An arginine near the end of the target, a bacterial four-helix bundle protein, meets side chains from both helices of a 64-residue minibinder. Nearby lies a patch of alanine and proline, bordered by more positive charges.

Target sequence: MTTRRFEELRVYQLSEKLADDIWKIVSEWDYMAKDTVGKQLVRAVDSVGANIAEGTGRGSYQDNRRFVRIARGSLYEVRHWLRRAYNRGLLTEDHILSTKLLLQELAPKLNAYLRSIGAQKTMTDDK

Starting binder: SKKELKRLIFDAMDELLEAFDAIEEAIDESDDLSEEEADKLSDELIEFFEAQMKKYKKLLDKVQ

A model of the two together, with the target as the first chain:
């Protein structure tokens, strides 16, 4: 019986936090913003965690790595849509600060997680 | 102004993140790197990125 759970991964927990923060931000927008930028942003950020989780269920290290790369692509798309939201006046300064801090932590941790799959690396001091 | 200086520091952090992502993608797309070589280069890049981000955060604290 395996006890490995994706919910315990730091990268998954960070992706959930980012997704929930973005949900709260988008929920305050008017219909036009929700139906355009909001729809794309929520889809992209939810895909980050979804692809991390799917990777843990794959039968090989290479498949797991492939899904983590897809999650990284979704994180890149989140940066794109946040830039569009910012340029359209949809983000407060607090929104910008909190999402940038999360992105700056998640990006290196997601890449470190990618590199750890199948590598038998020693434990690291992650924050 | 302090506000403008903070904005420029945040912009620099964004540029650093963009460069980090581009190099990580290039590492993964390099045909002449083994997976082990790519992982090692990426680990070094991650360490560099996190160290530089800490320095930018300290600069932001000083502008507060």
């Amino acid at each position: 019986m395996t006890t490995r759970r994706f919910e315990e991964l730091r990268v998954y927990q960070l992706s959930e936090k980012l997704a929930d923060d973005i949900w709260k931000i988008v929920s305050e927008w008017d219909y036009m913003a929700k139906d355009t930028v909001g729809k794309q942003l929520v889809r992209a950020v939810d895909s980050v965690g979804a692809n991390i989780a799917e990777g843990t269920g794959r039968g090989s290290y290479q498949d797991n790595r492939r899904f983590v790369r897809i999650a990284r692509g979704s994180l890149y798309e989140v940066r794109h849509w946040l830039r569009r939201a910012y340029n359209r006046g949809l983000l407060t300064e607090d929104h910008i600060l909190s999402t940038k801090l999360l992105l700056q932590e998640l990006a290196p941790k997601l890449n470190a997680y990618l590199r750890s799959i199948g590598a038998q690396k020693t434990m690291t001091d992650d924050k | 102004s302090k506000k403008e200086l903070k904005r420029l520091i945040f912009d620099a952090m964004d540029e650093l993140l963009e460069a980090f992502d581009a190099i990580e993608e290039a590492i993964d797309e390099s045909d002449d790197l083994s997976e082990e070589e790519a992982d090692k280069l990426s680990d070094e890049l991650i360490e560099f990125f996190e160290a530089q981000m800490k320095k930018y955060k300290k600069l932001l604290d000083k502008v507060q």

All structures and binding effects here come from computation rather than experiment. Residues cited with numbers of 65 or higher belong to the target, and the rest to the binder. Each variant is built on the running best, initially the starting binder.

Does L17->Q/F20->M undermine what the running best already does well? Yes, predicted binding weakens. On the binder's first helix, L17 rests against target R79, which glutamine only grazes. Methionine keeps F20's contacts with A107 and P108 but loses N111, and S42's hydrogen bond to R115 also disappears. Thinner packing may be the cost.

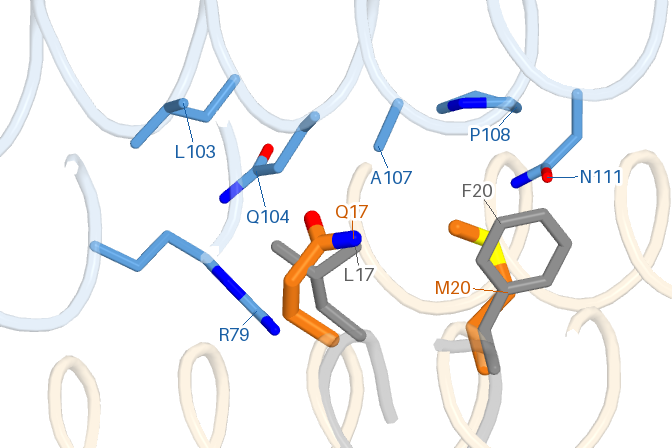
L17->Q/F20->M near R79, A107, P108 and N111, with old side chains gray, new ones orange and target residues blue. These views use one predicted model apiece and draw its polar contacts as dashes; a bond that most other predictions lack is treated as absent in the text.

How does predicted affinity change with D14->N/E24->F? It falls sharply. These first-helix acids form salt bridges, D14 with target K100 and E24 with R115. Neither replacement is charged, and no reliable binding arrangement emerges. Lost charge pairing is a plausible cause, though either swap could be responsible.

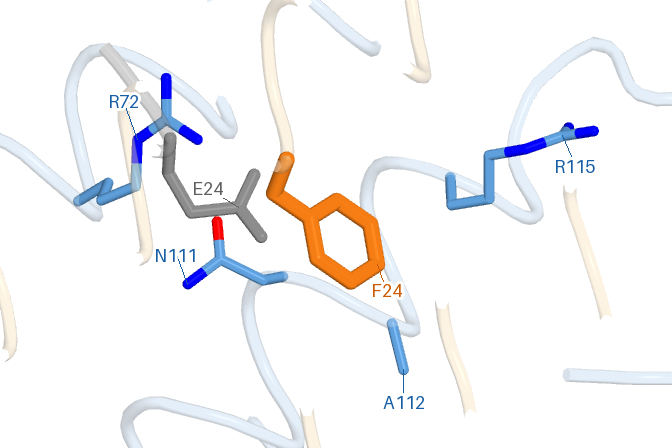
E24->F beside target R72, N111 and R115.

Assume D28->W/M53->N is introduced. Is binding predicted to drop? Yes, steeply. D28 pairs with target R72 and R115, while M53, on the second helix, lies against Q104. The variant cannot be placed with confidence, perhaps because it gives up both an acid between arginines and a nonpolar contact.

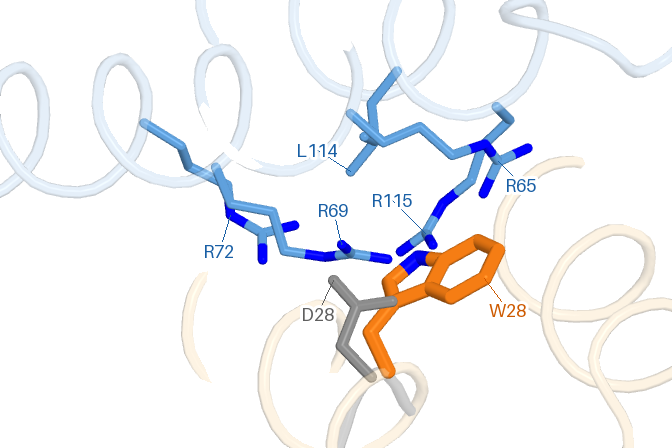
D28->W overlaid on the earlier pose, near target R72 and R115.

Is predicted binding better after F20->M/D28->E, or not? It is much worse. The ring covering target A107, P108 and N111 becomes a flexible chain, and the acid between R72 and R115 grows by one carbon. The binder's placement turns uncertain despite unchanged charge, suggesting that shape and reach matter.

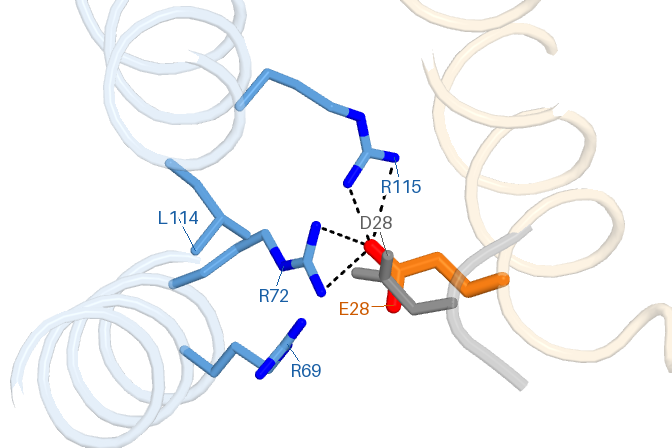
D28->E beside target R69, R72 and R115.

Does R7->N/S42->E undermine the running best's predicted binding? Yes, severely. R7 has no lasting target contact, whereas S42, on the second helix, hydrogen-bonds to R115. An acid might seem a natural partner for arginine, but glutamate may be too large here. Without a dependable model of the complex, that remains a guess.

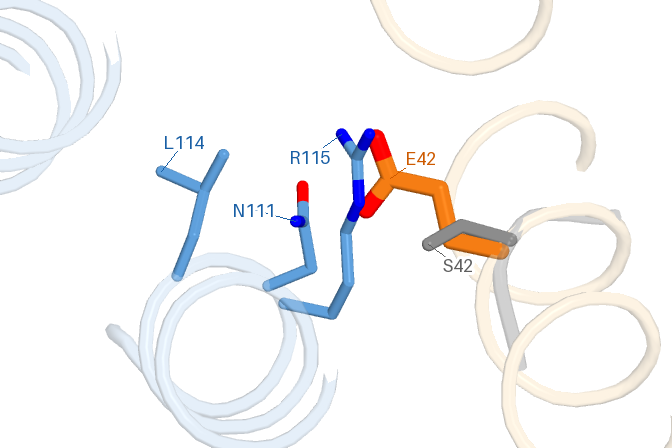
S42->E overlaid on the earlier pose, near target N111, L114 and R115.

What happens to predicted affinity with L17->W/F20->M? It falls. Tryptophan keeps target R79 and adds L103 and A107, but methionine again misses N111, and D39's salt bridge to R65 is lost. The broader contact at position 17 may fit poorly, or may simply fail to offset these losses.

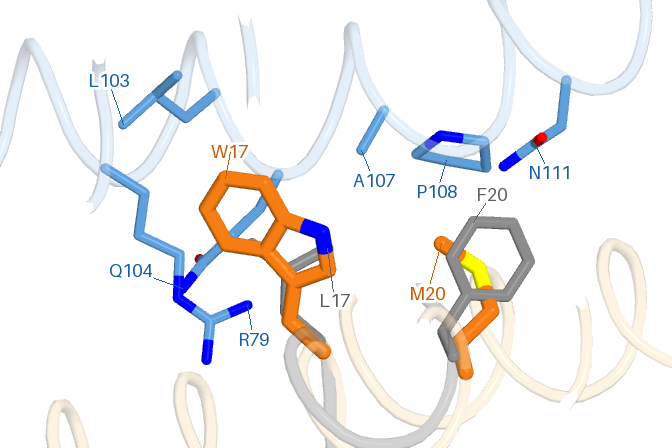
L17->W/F20->M beside target R79, L103, A107 and P108.

Suppose the binder carries E18->R/F49->R. Is binding predicted to drop? Yes, by a wide margin. E18 sits at the edge of target R79, and second-helix F49 covers P108. No convincing bound arrangement remains. Arginines would plausibly be repelled by this positive surface, and one also replaces a ring well suited to proline.

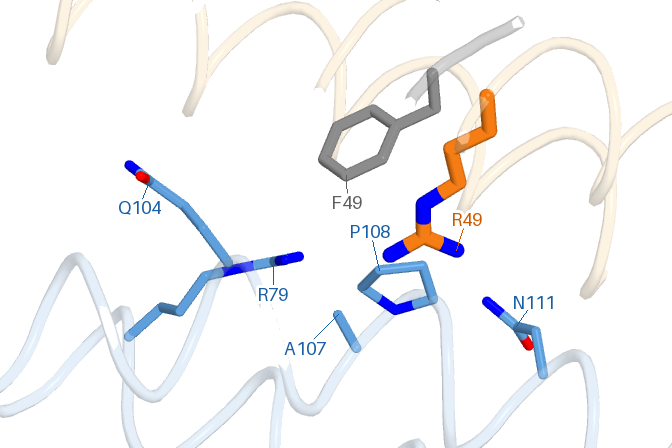
F49->R near target Q104, A107 and P108.

Is binding expected to be better after E18->D/I46->E, or not? It is expected to be far worse. D18 gains a salt bridge to target R79, but E46 touches P108 instead of packing against N111 and A112 as isoleucine does. E24 and D28 lose their bridges to R115. A charge on this nonpolar patch probably outweighs the gains, which include a bridge from K6 to target E93.

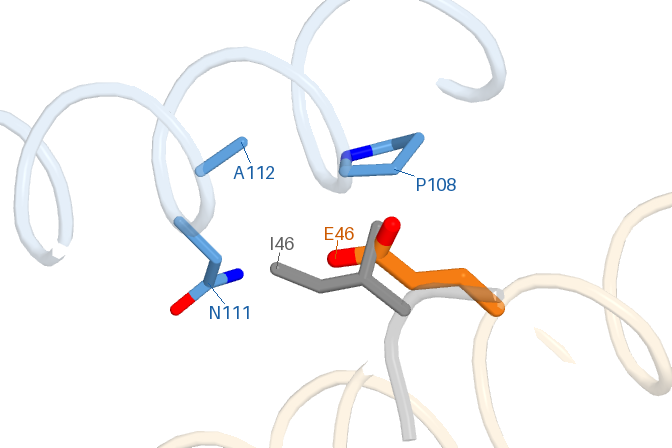
I46->E beside target P108, N111 and A112.

Does L17->R/E35->L undermine what the running best does well? Yes, predicted binding suffers badly. Arginine puts a positive charge where L17 meets target R79, and leucine cannot reproduce second-helix E35's salt bridge to R65. Either change might explain why the complex is no longer modelled reliably.

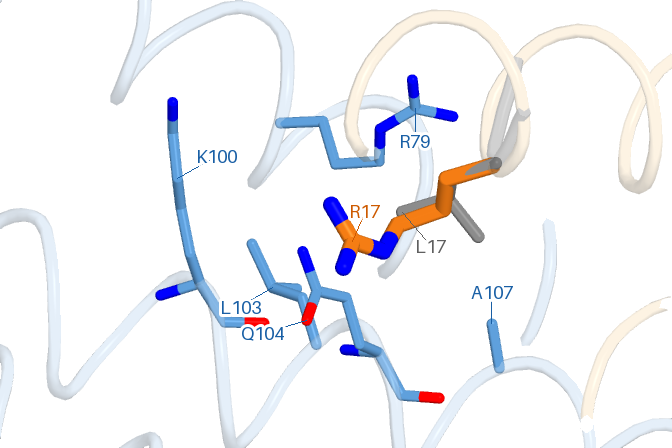
L17->R overlaid on the earlier pose, near target R79, K100 and Q104.

How does predicted affinity respond to D28->E/D39->E? It plunges. Both aspartates bridge to target R115, with D28 also engaging R72 and second-helix D39 engaging R65. Glutamates preserve the charges, yet the binder's position becomes doubtful. The shorter acids may fit better among these arginines.

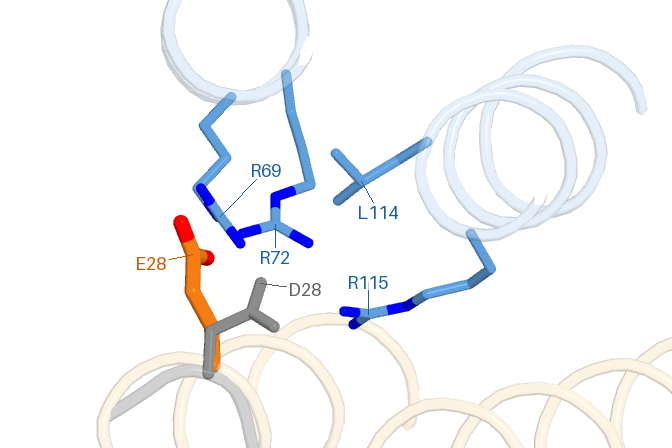
D28->E overlaid on the earlier pose, near target R72 and R115.

Assume L17->Q/E25->W is introduced. Is binding predicted to drop? Yes, it is. Position 17 trades target R79 for Q104, while position 25 exchanges a salt bridge with R72 for packing and a hydrogen bond with Y76. The new contacts seem to be worth less than the old.

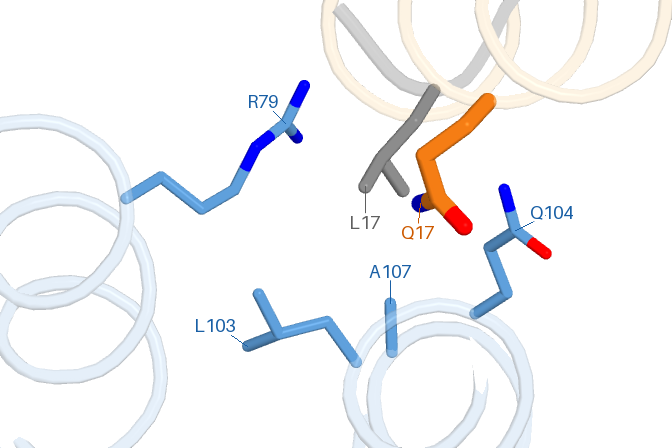
L17->Q beside target R79, Q104 and A107.

Is predicted binding better after L17->W/D21->W, or not? It is worse. W17 keeps target R79 and adds Y76, Q104 and A107, while W21, a helical turn away, spreads over R72, L75, Y76 and A107. However, the salt bridges from D21 to R79 and D39 to R65 vanish. Extra bulk apparently does not make up for them.

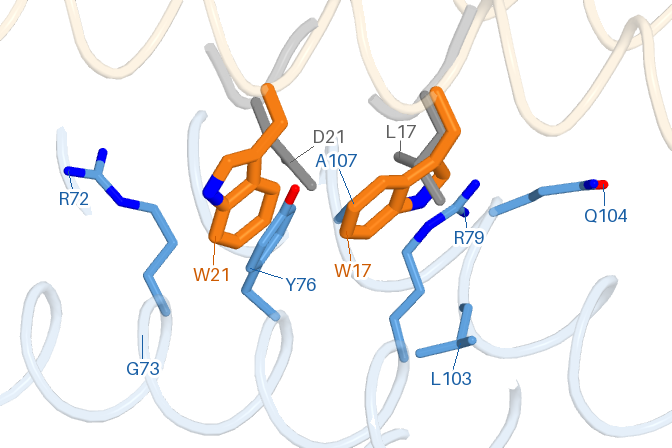
L17->W/D21->W beside target R72, Y76, R79 and A107.

Does D14->A/I27->S undermine the running best's predicted hold on the target? Yes, greatly. Alanine removes the salt bridge to K100, and the binder finds no trustworthy placement. I27 only brushes R115, though it may support the binder's own fold. This second setback involving D14 suggests that the acid matters, without isolating it.

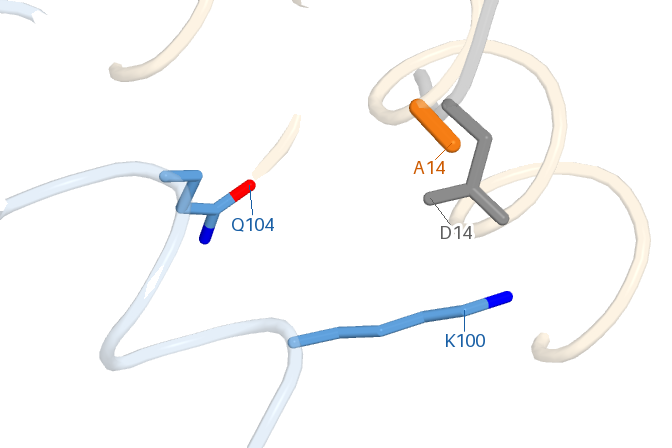
D14->A beside target K100 and Q104.

What change in predicted affinity follows L17->F/F20->Y? It rises, and this variant becomes the running best. F17 keeps target R79 and extends to Q104 and A107. Y20 retains a ring against P108 and hydrogen-bonds to N111. Hydrogen bonds also form from D14 to Q104 and D21 to Y76, although the bridges to R65 go. Phenylalanine may fill the space better than leucine while tyrosine's hydroxyl suits the patch's polar edge, but their contributions cannot be separated.

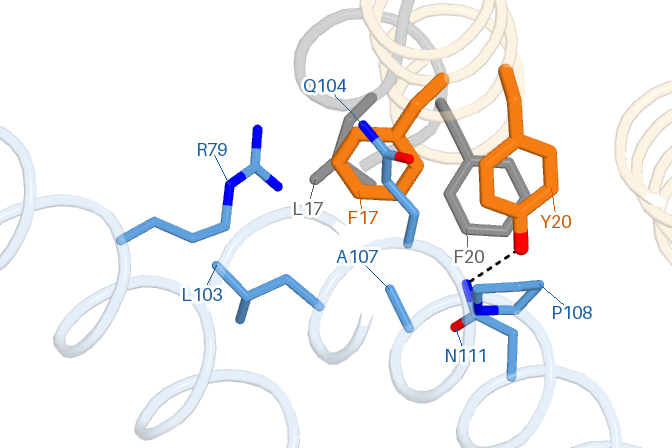
L17->F/F20->Y beside target R79, Q104, P108 and N111.

Suppose K6->R/S42->G is added. Is binding predicted to drop? No, it is predicted to rise, and both swaps carry forward. Position 6 makes no steady target contact with either side chain. Glycine gives up serine's hydrogen bond to R115, and D28 and D39 lose their bridges to that arginine. The contacts do not explain this gain.

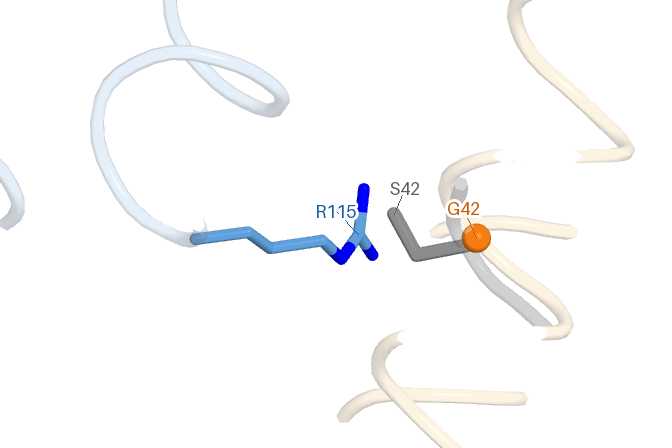
S42->G beside target R115.

Is predicted binding better after Y20->M/D39->E, or not? It is far worse. Methionine stays on target P108 but loses the hydrogen bond to N111, and E39 leaves R115. The binder shifts, separating I46 from A112 and E50 from K109. Tyrosine and the shorter acid may together help keep the helices seated.

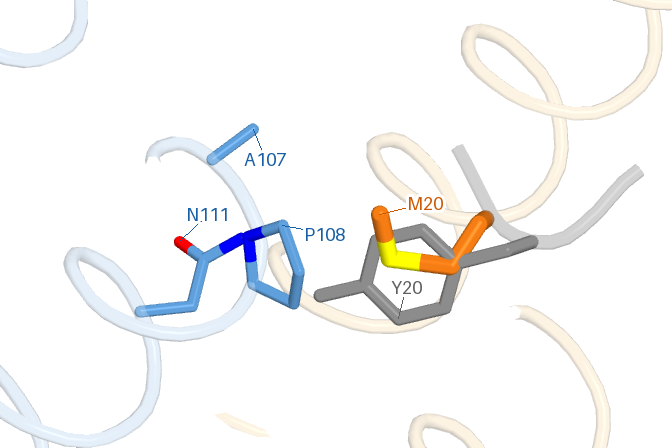
Y20->M beside target A107, P108 and N111.

Does D43->K/M53->F undermine what the running best does well? Yes, predicted binding declines. On the second helix, lysine loses D43's faint contact with target A112 and R115, while phenylalanine keeps Q104 and adds L101 and E105. D28 and D39 even regain their bridges to R115. Contacts alone do not account for the decline, though positive charge near R115 might.

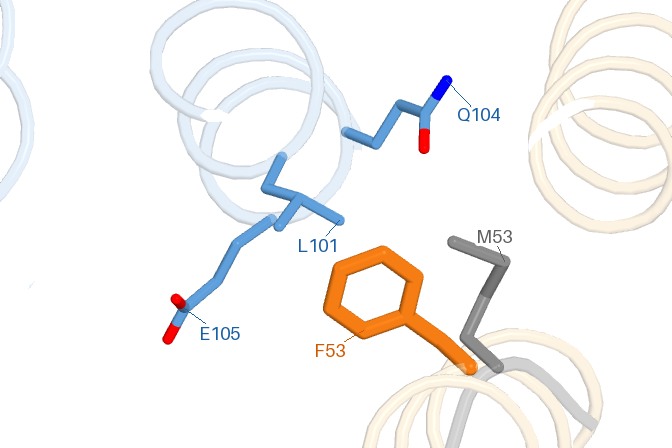
M53->F beside target L101, Q104 and E105.

How does predicted affinity move with D39->E/D43->K? It falls. E39 merely skims target R115, where aspartate packs against it, and K43 finds no steady partner, although F49 gains Q104. Both swaps also appear in other losing variants, consistent with a preference for short acids here.

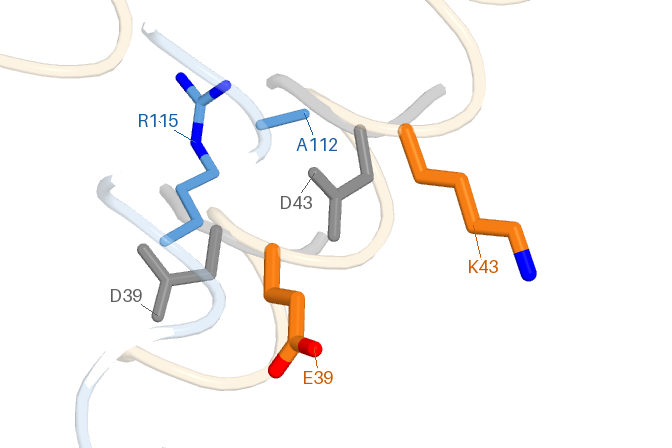
D39->E/D43->K beside target A112 and R115.

The best design overall carries K6->R/L17->F/F20->Y/S42->G. It is predicted to bind far better than the starting binder, with a confidently modelled interface.

Final sequence: SKKELRRLIFDAMDELFEAYDAIEEAIDESDDLSEEEADKLGDELIEFFEAQMKKYKKLLDKVQ

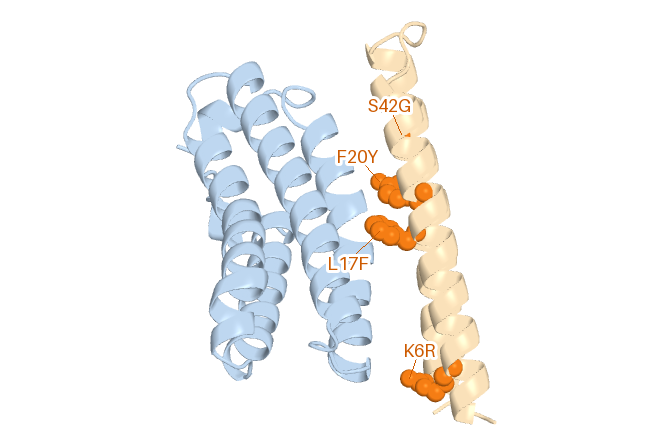
The final complex, with the target pale blue, the binder pale orange and side chains that differ from the start as orange spheres.

The predictions favor a nonpolar centre surrounded by acids, though paired swaps leave each position's role an inference. At the centre, binder F17 lies against target R79, Q104 and A107, and Y20 covers P108 while hydrogen-bonding to N111. I46 and F49 supply more nonpolar surface around P108, with F10 on L97 and M53 on Q104. Around them, D14 pairs with K100, E18 and D21 with R79, E24 with R115, D28 with R72, and E50 with K109.

Near target R115, the predictions favor compact side chains: aspartate at 28, 39 and 43, and a small residue such as glycine at 42. They disfavor charges at 17, 46 and 49, glutamine or tryptophan at 17, methionine at 20, and removal of the surrounding acids. Added contacts alone are a poor guide to predicted affinity against this target.